User: How does this starting nanobody sit on its target, a DUF4907 domain-containing protein from Kordia?
Target: MKILQKNTYKTLLLLLVLCTACVEQNYGITSEVIPLTKGFGYVIRIEEKVVIKQTFIPAVQGNVPFCTEQDAQRTADLVTKKMIESKGPSVTLEELKQLQIDFNCVHLL
Nanobody: QVQLVESGGGLVQAGGSLRLSCAASGFTFPPWLMAWYRQAPGKEREWVAAIFEVGNIKKYADSVKGRFTISRDNAKNTVYLQMNSLKPEDTAVYYCYVDNNGQYWGQGTQVTVSA

The predicted pose of the binder on its target:
Amino acid sequence: MKILQKNTYKTLLLLLVLCTACVEQNYGITSEVIPLTKGFGYVIRIEEKVVIKQTFIPAVQGNVPFCTEQDAQRTADLVTKKMIESKGPSVTLEELKQLQIDFNCVHLL
Amino acid sequence: QVQLVESGGGLVQAGGSLRLSCAASGFTFPPWLMAWYRQAPGKEREWVAAIFEVGNIKKYADSVKGRFTISRDNAKNTVYLQMNSLKPEDTAVYYCYVDNNGQYWGQGTQVTVSA
Repeated sequence: MKILQKNTYKTLLLLLVLCTACVEQNYGITSEVIPLTKGFGYVIRIEEKVVIKQTFIPAVQGNVPFCTEQDAQRTADLVTKKMIESKGPSVTLEELKQLQIDFNCVHLL
Repeated sequence: QVQLVESGGGLVQAGGSLRLSCAASGFTFPPWLMAWYRQAPGKEREWVAAIFEVGNIKKYADSVKGRFTISRDNAKNTVYLQMNSLKPEDTAVYYCYVDNNGQYWGQGTQVTVSA
């Protein structure tokens, strides 16, 4: 008798439905980390069209690229979230400090 | 060298209108994004409206939707903010913002809306 396997199957289906609901918060805004000659940058797209491109850490002087993909992605995610929440696309130094972005890689590159 | 010059601020009565302009220079291409922010005394700078070069996409803060209109003239690298049905709560310094692989701010123009 295989009654226990029915409940596992129904549980998996329910979880899949819940995951698809999370995608609807995108609002057609996406981000992509781009590799550079030194370091990383990102692009932001609205409905597949590039609307922001950063090859330097915003709010930091000196044309300093992101040290890692993770730092670029965290910053791009912040910008995307702010645009979805109607807070505008600008990034402050304080926001970057809260994300713990590494500014020191300029000295190691 | 990037320069942003705002104009069109002033004193206006509630219900009135103003048109802000911001001329951008020092770019070799039209900027990806032009926007307006504002800062009232004792408050954080807040976003008002944005216009993107691609697709003429426009976005507005909820507090100004239906009252404010952003536009741009790419031949002049100039962004405009038409502000209608002004309220005392709209009183602030308005800053021009440009994003073109870097973040650039104007010096601001004062808008004062009297009751």

Model: All structures and binding changes here are computed, not measured. Numbering runs sequentially along each chain, without an antibody scheme.

The binder's CDR1 and CDR2 cover target strand residues between Ile46 and Lys53, while CDR3 hydrogen-bonds to target Gln54 and Thr55. Framework residues Tyr37, Trp47 and Trp105 meet the target loop spanning Ser86 to Ser90. This design is our first reference, and each variant is built on the reference of the moment.

User: Would the binder swap Y97H strengthen its grip?

Model: No, the predicted grip weakens. Histidine at this CDR3 position still rests against target Ser90, but contacts shift elsewhere: binder Asn101 gains hydrogen bonds, Asp99 loses its bond to target Gln54, and Leu33 leaves target Ile52. The smaller, more polar ring may support the interface less well.

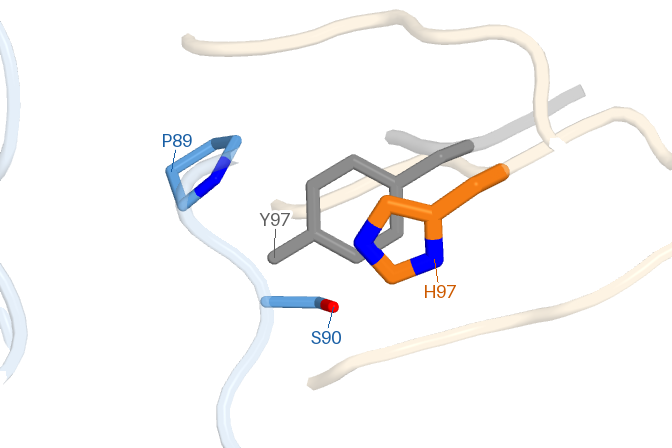
Y97H beside target Pro89 and Ser90, with the old side chain gray, the new one orange and target residues blue. Only one of the repeated predictions is pictured each time, with dashes for its possible hydrogen bonds; the text goes by what most predictions agree on, which may be fewer bonds.

User: Should I57L be considered a gain-of-binding variant?

Model: No, it is predicted to be neutral. Both side chains at this CDR2 position lie against target Ile46, so either hydrophobic shape seems adequate. The reference keeps isoleucine.

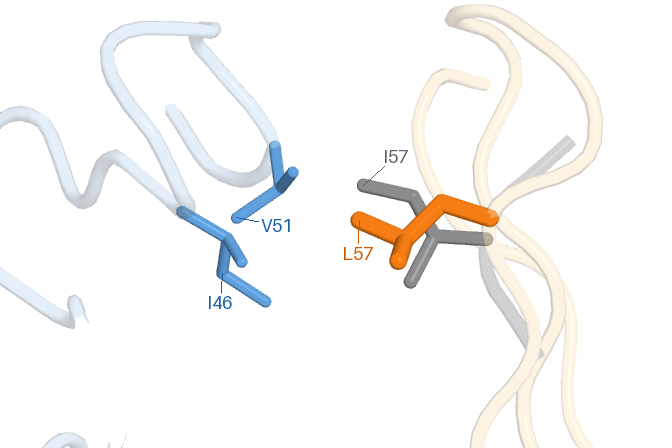
I57L with target Ile46 and Val51.

User: Does the L33F variant bind less or more avidly than the reference?

Model: Far less avidly, by prediction. Leu33 in CDR1 sits against target Ile52 and Pro89. Phenylalanine yields no reliable binding arrangement, so its contacts are unknown, but the rigid ring may be too bulky here.

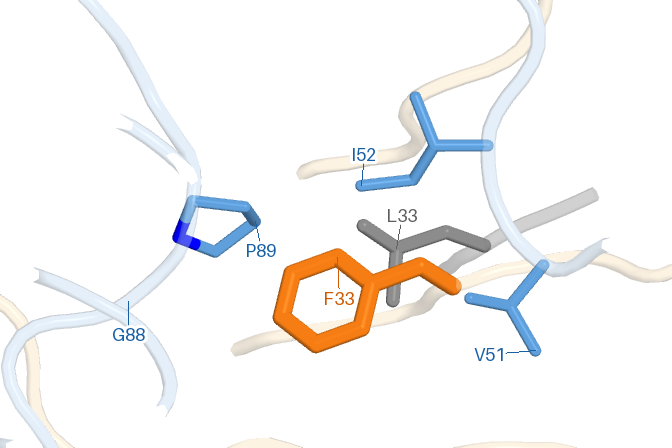
L33F with target Val51, Ile52, Gly88 and Pro89.

User: Is L33R enhancing, neutral or detrimental for affinity?

Model: Strongly detrimental in the model. Arginine keeps target Ile52 and hydrogen-bonds to Gln54, but gives up Pro89. Binder Trp32 also loses target Val50 and Val51, and binder Phe52 loses target Ile46. A long, charged side chain probably disturbs this nonpolar patch more than its new bond can repay.

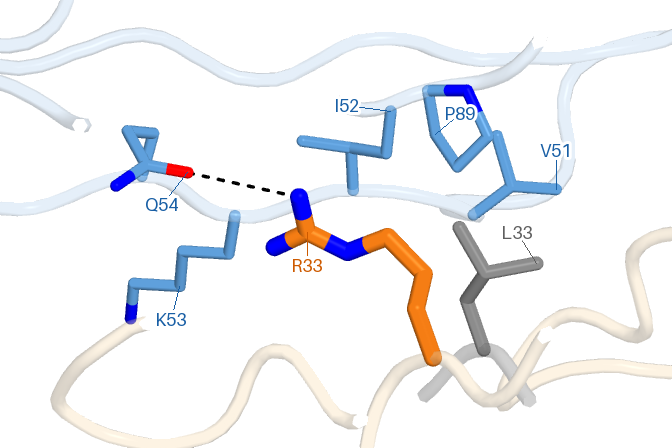
L33R with target Val51 through Gln54 and Pro89.

User: Suppose V54Q, I57L and N101S were present together. Would this be a poorer binder?

Model: Yes, a poorer one is predicted. In CDR2, glutamine only grazes target Lys49, which valine leaned on, while leucine keeps Ile46. In CDR3, Ser101 gains a backbone bond to target Lys53 but loses asparagine's bonds to Thr55 and its contact with Phe56. I57L was neutral alone, which casts suspicion on the other swaps without separating them.

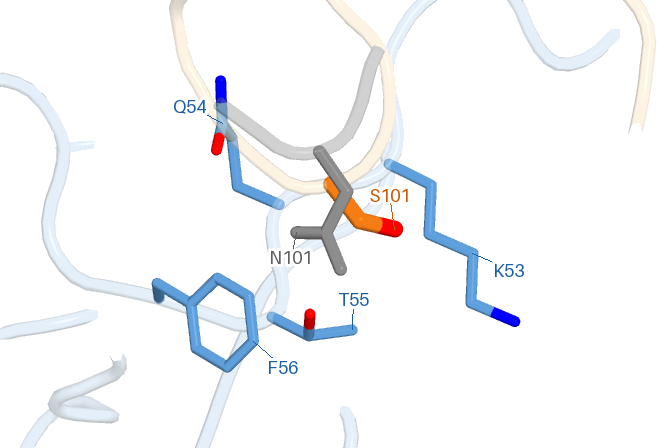
N101S with target Lys53 through Phe56.

User: True or false: W32Y strengthens binding.

Model: False; predicted binding is essentially unchanged. Tyrosine in CDR1 covers target Val50, Val51 and Lys53 as tryptophan does, so the smaller aromatic seems sufficient here. The reference keeps tryptophan.

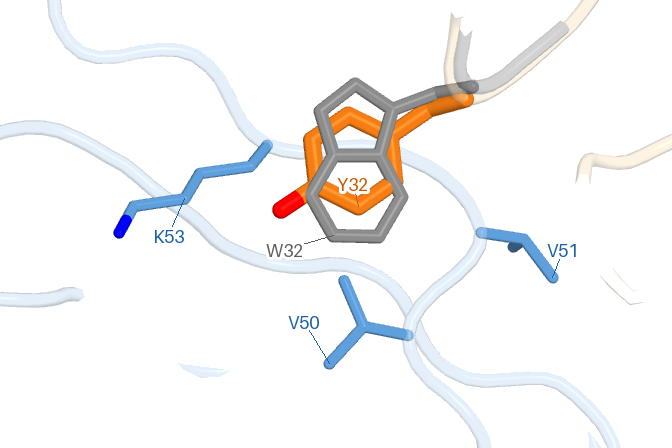
W32Y with target Val50, Val51 and Lys53.

User: Would Y97R tighten the grip?

Model: No, the predicted grip is much weaker. Tyrosine rests on target Ser90, whereas the arginine variant cannot be placed on the target with confidence. Together with the histidine result, this suggests that the site prefers a large, uncharged ring.

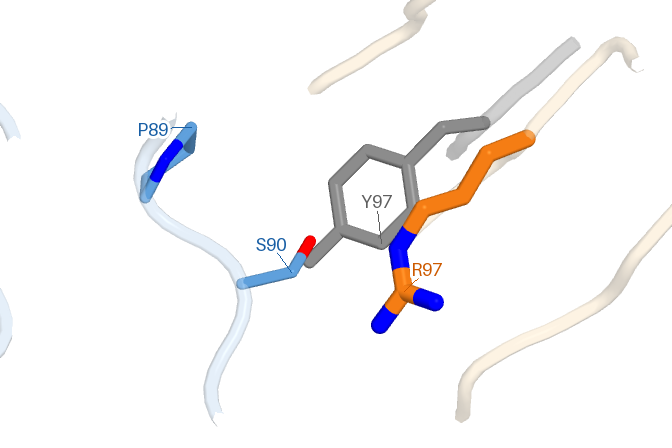
Y97R with target Pro89 and Ser90.

User: Should F52Y count as a gain of binding?

Model: Yes, it gains predicted binding and becomes the reference. This CDR2 ring contacts target Ile46, Val51 and the helix residue Met83 both before and after. Tyrosine preserves that hydrophobic fit while adding a hydroxyl, but the contacts do not reveal why it helps.

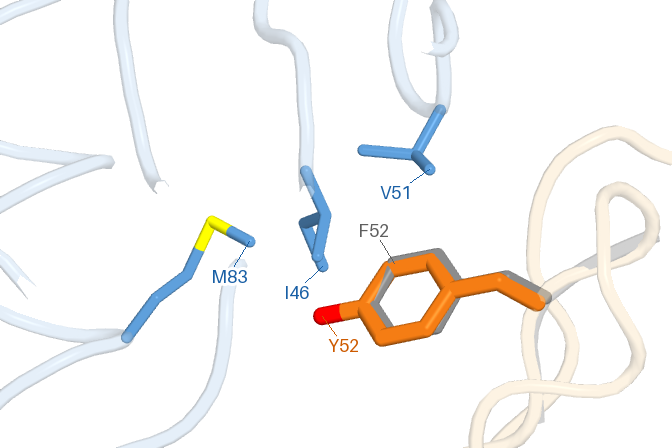
F52Y with target Ile46, Val51 and Met83.

User: With D99N added, is binding less or more avid?

Model: More avid in the prediction, so Asn99 joins Tyr52 in the reference. Aspartate in CDR3 hydrogen-bonded to target Gln54, while asparagine only brushes Gln54 and Ile52. Binder Gly102 also loses its bond to Gln54, but Asn101 gains bonds to that residue and the target Phe56 backbone. Similar gains accompanied Y97H, so they are an incomplete explanation. Removing a charge that is costly to bury may matter more.

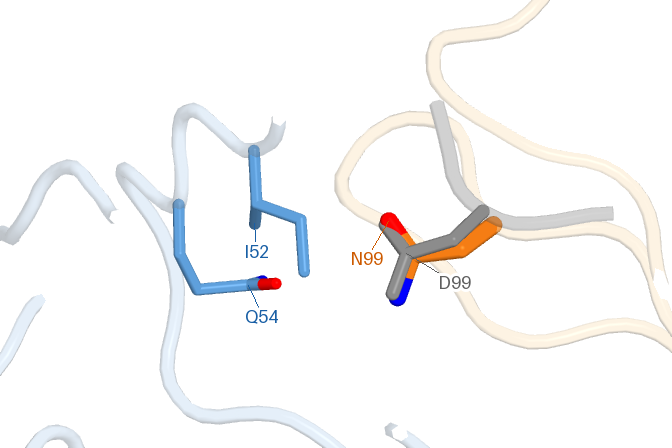
D99N with target Ile52 and Gln54.

User: How would you classify W32Y on this reference: enhancing, neutral or detrimental?

Model: Detrimental, as modelled. Tryptophan now also reaches target Ile52, which tyrosine misses, and binder Asn101 loses its bond to the target Phe56 backbone. The same swap was neutral earlier, so its effect appears to depend on the surrounding design.

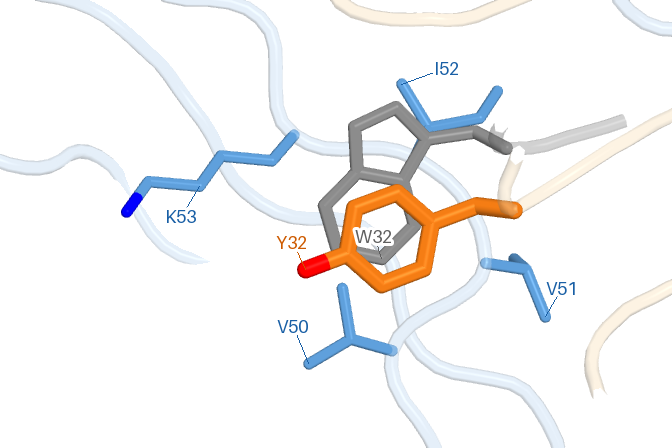
W32Y with target Val50 through Lys53.

User: Suppose W32N were present instead. Would binding be poorer?

Model: No, it is expected to be about as good, and the reference stays. Asparagine gives up tryptophan's coverage of target Val50 through Lys53 and just skims Val51. That packing therefore seems dispensable, and losing Ile52 cannot by itself explain tyrosine's result.

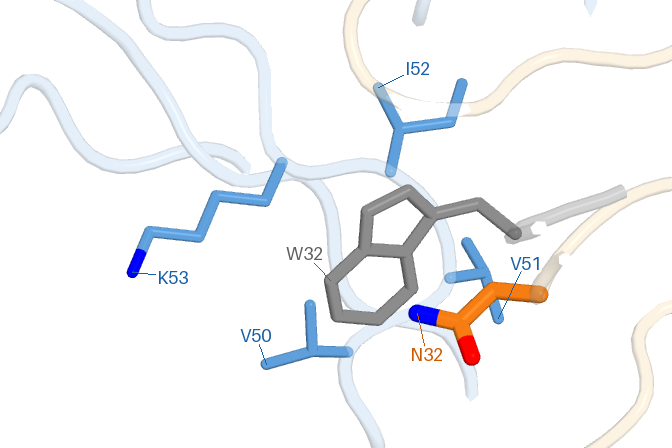
W32N with target Val50 through Lys53.

User: True or false: combining L33V, Y52K and Y97S strengthens binding.

Model: False; predicted binding gets much weaker, and no dependable pose emerges. The swaps shrink the side chain against target Ile52 and Pro89, put a charge by Ile46, Val51 and Met83, and remove the ring over Ser90. Any of these could contribute.

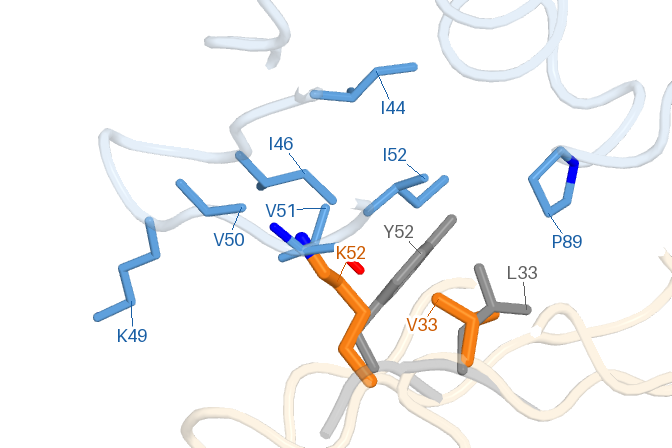
Y52K and L33V laid onto the earlier design's pose, near target Ile44, Ile46, Lys49 through Ile52 and Pro89.

User: Would W32N, L33A and N101G together strengthen the grip?

Model: Yes, they strengthen predicted binding, and all enter the reference. Asn32 and Ala33 only lightly touch the target strand that their predecessors covered. Gly101 gives up asparagine's side-chain bonds, but its backbone bonds to the backbones of target Lys53, Thr55 and Phe56, and also to Gln54. Binder Asn99 gains bonds to target Gln54 and the Lys53 backbone, and binder Glu53 meets target Lys49.

Smaller side chains may let CDR3 settle closer. W32N was neutral alone, but no single swap can be credited.

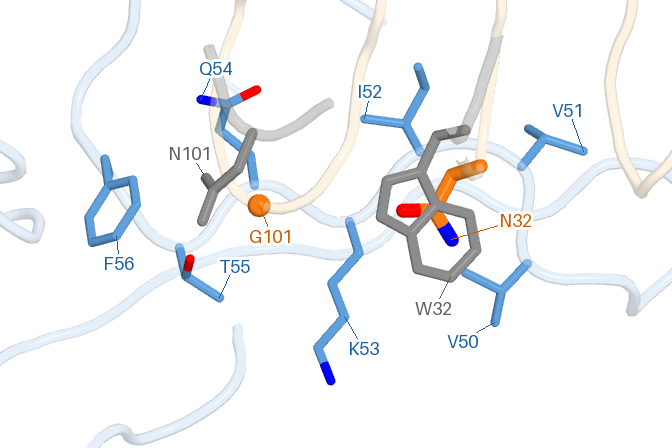
N101G and W32N with target Val50 through Phe56.

User: Is N100Q with G101I and G102E a gain-of-binding variant?

Model: No, it loses predicted binding. Gln100 loses asparagine's faint touch on target Lys53. Ile101 and Glu102 both press against target Phe56, but position 101 retains only its backbone bond to Gln54. Binder Asn99 also loses the target Lys53 backbone, and binder Gln103 slips off target Ser90. Replacing the glycines may hinder the loop's close approach, though the swaps are not separated.

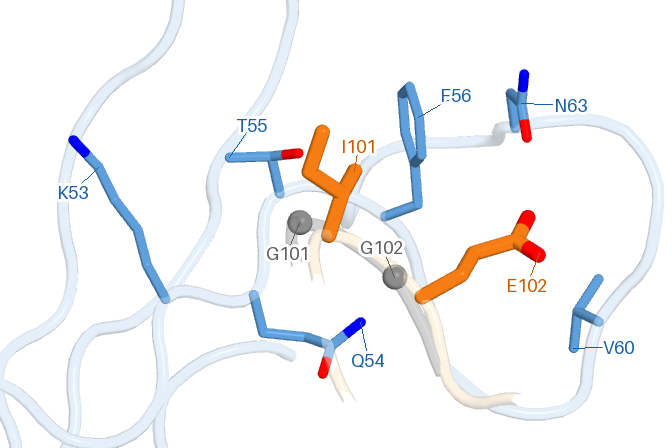
G101I and G102E with target Lys53 through Phe56, Val60 and Asn63.

User: Does a variant with N32F, A33S and Q103R bind less or more avidly?

Model: Far less avidly, the prediction says, with no trustworthy pose. The swaps restore bulk at 32, add polarity beside target Val51 and Ile52, and replace Gln103, which lies against target Pro58 and Ser90 and bonds to the Val91 backbone. Losing that CDR3 anchor is a plausible but unisolated cause.

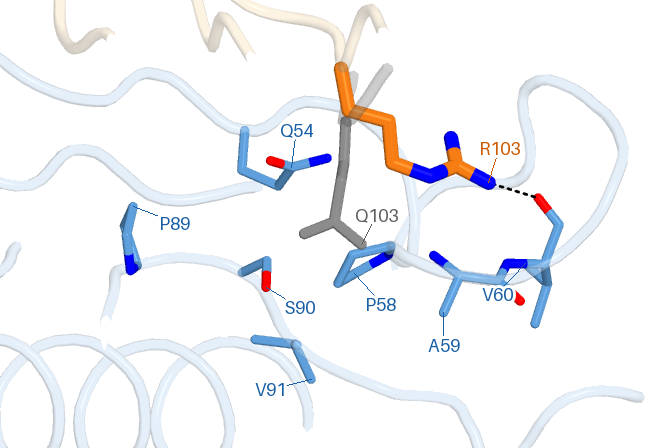
Q103R with target Gln54, Pro58 through Val60 and Pro89 through Val91.

User: Is N99D enhancing, neutral or detrimental?

Model: Strongly detrimental to predicted affinity. Aspartate shows the same contacts as asparagine, touching target Ile52 and bonding to Gln54 and the Lys53 backbone, so these do not explain the drop. Burying its charge is a likely cost, consistent with the earlier gain from D99N.

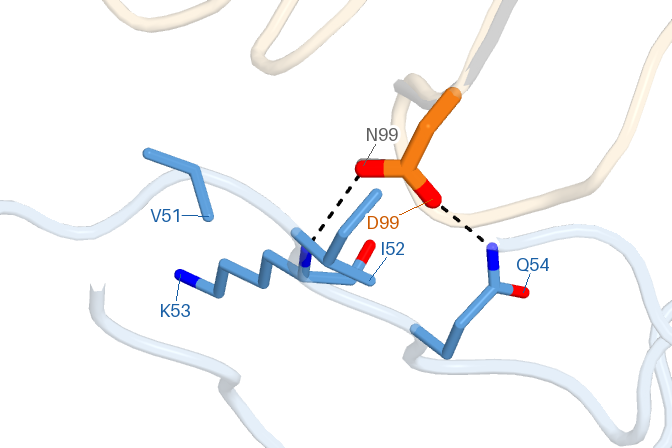
N99D with target Val51 through Gln54.

User: Which design comes out best overall?

Model: The one carrying W32N, L33A, F52Y, D99N and N101G. It is predicted to bind far better than the start, with a confidently modelled interface.
Final design: QVQLVESGGGLVQAGGSLRLSCAASGFTFPPNAMAWYRQAPGKEREWVAAIYEVGNIKKYADSVKGRFTISRDNAKNTVYLQMNSLKPEDTAVYYCYVNNGGQYWGQGTQVTVSA

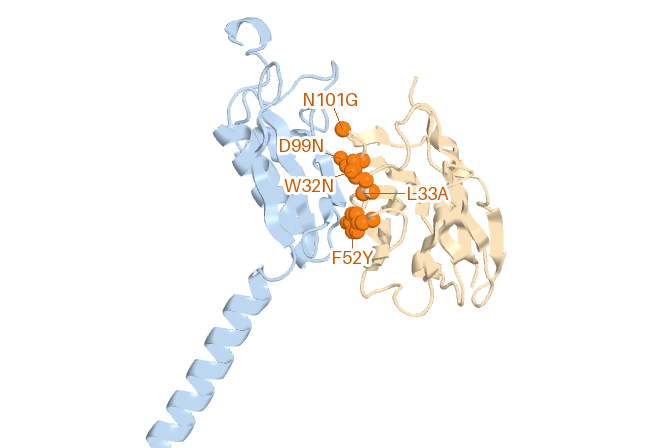
The final complex, with the target pale blue, the binder pale orange and side chains changed from the start as orange spheres.

User: What does this target want from a binder?

Model: The predictions favor a CDR3 lying close along target Lys53 through Phe56, with neutral asparagine at binder position 99 and, in the best combination, glycine at 101. They favor tyrosine at 52 against target Ile46, Val51 and Met83, tyrosine at 97 over Pro89 and Ser90, and isoleucine or leucine at 57. Small residues at 32 and 33 work alongside Gly101.

Binder Tyr37, Trp47, Gln103 and Trp105 hold the target loop from Ser86 to Val91, and binder Glu53 forms a salt bridge with target Lys49, though none was varied alone.

The predictions argue against phenylalanine or arginine at 33, histidine or arginine at 97, aspartate at 99 and, less certainly, bulky replacements for the glycines at 101 and 102.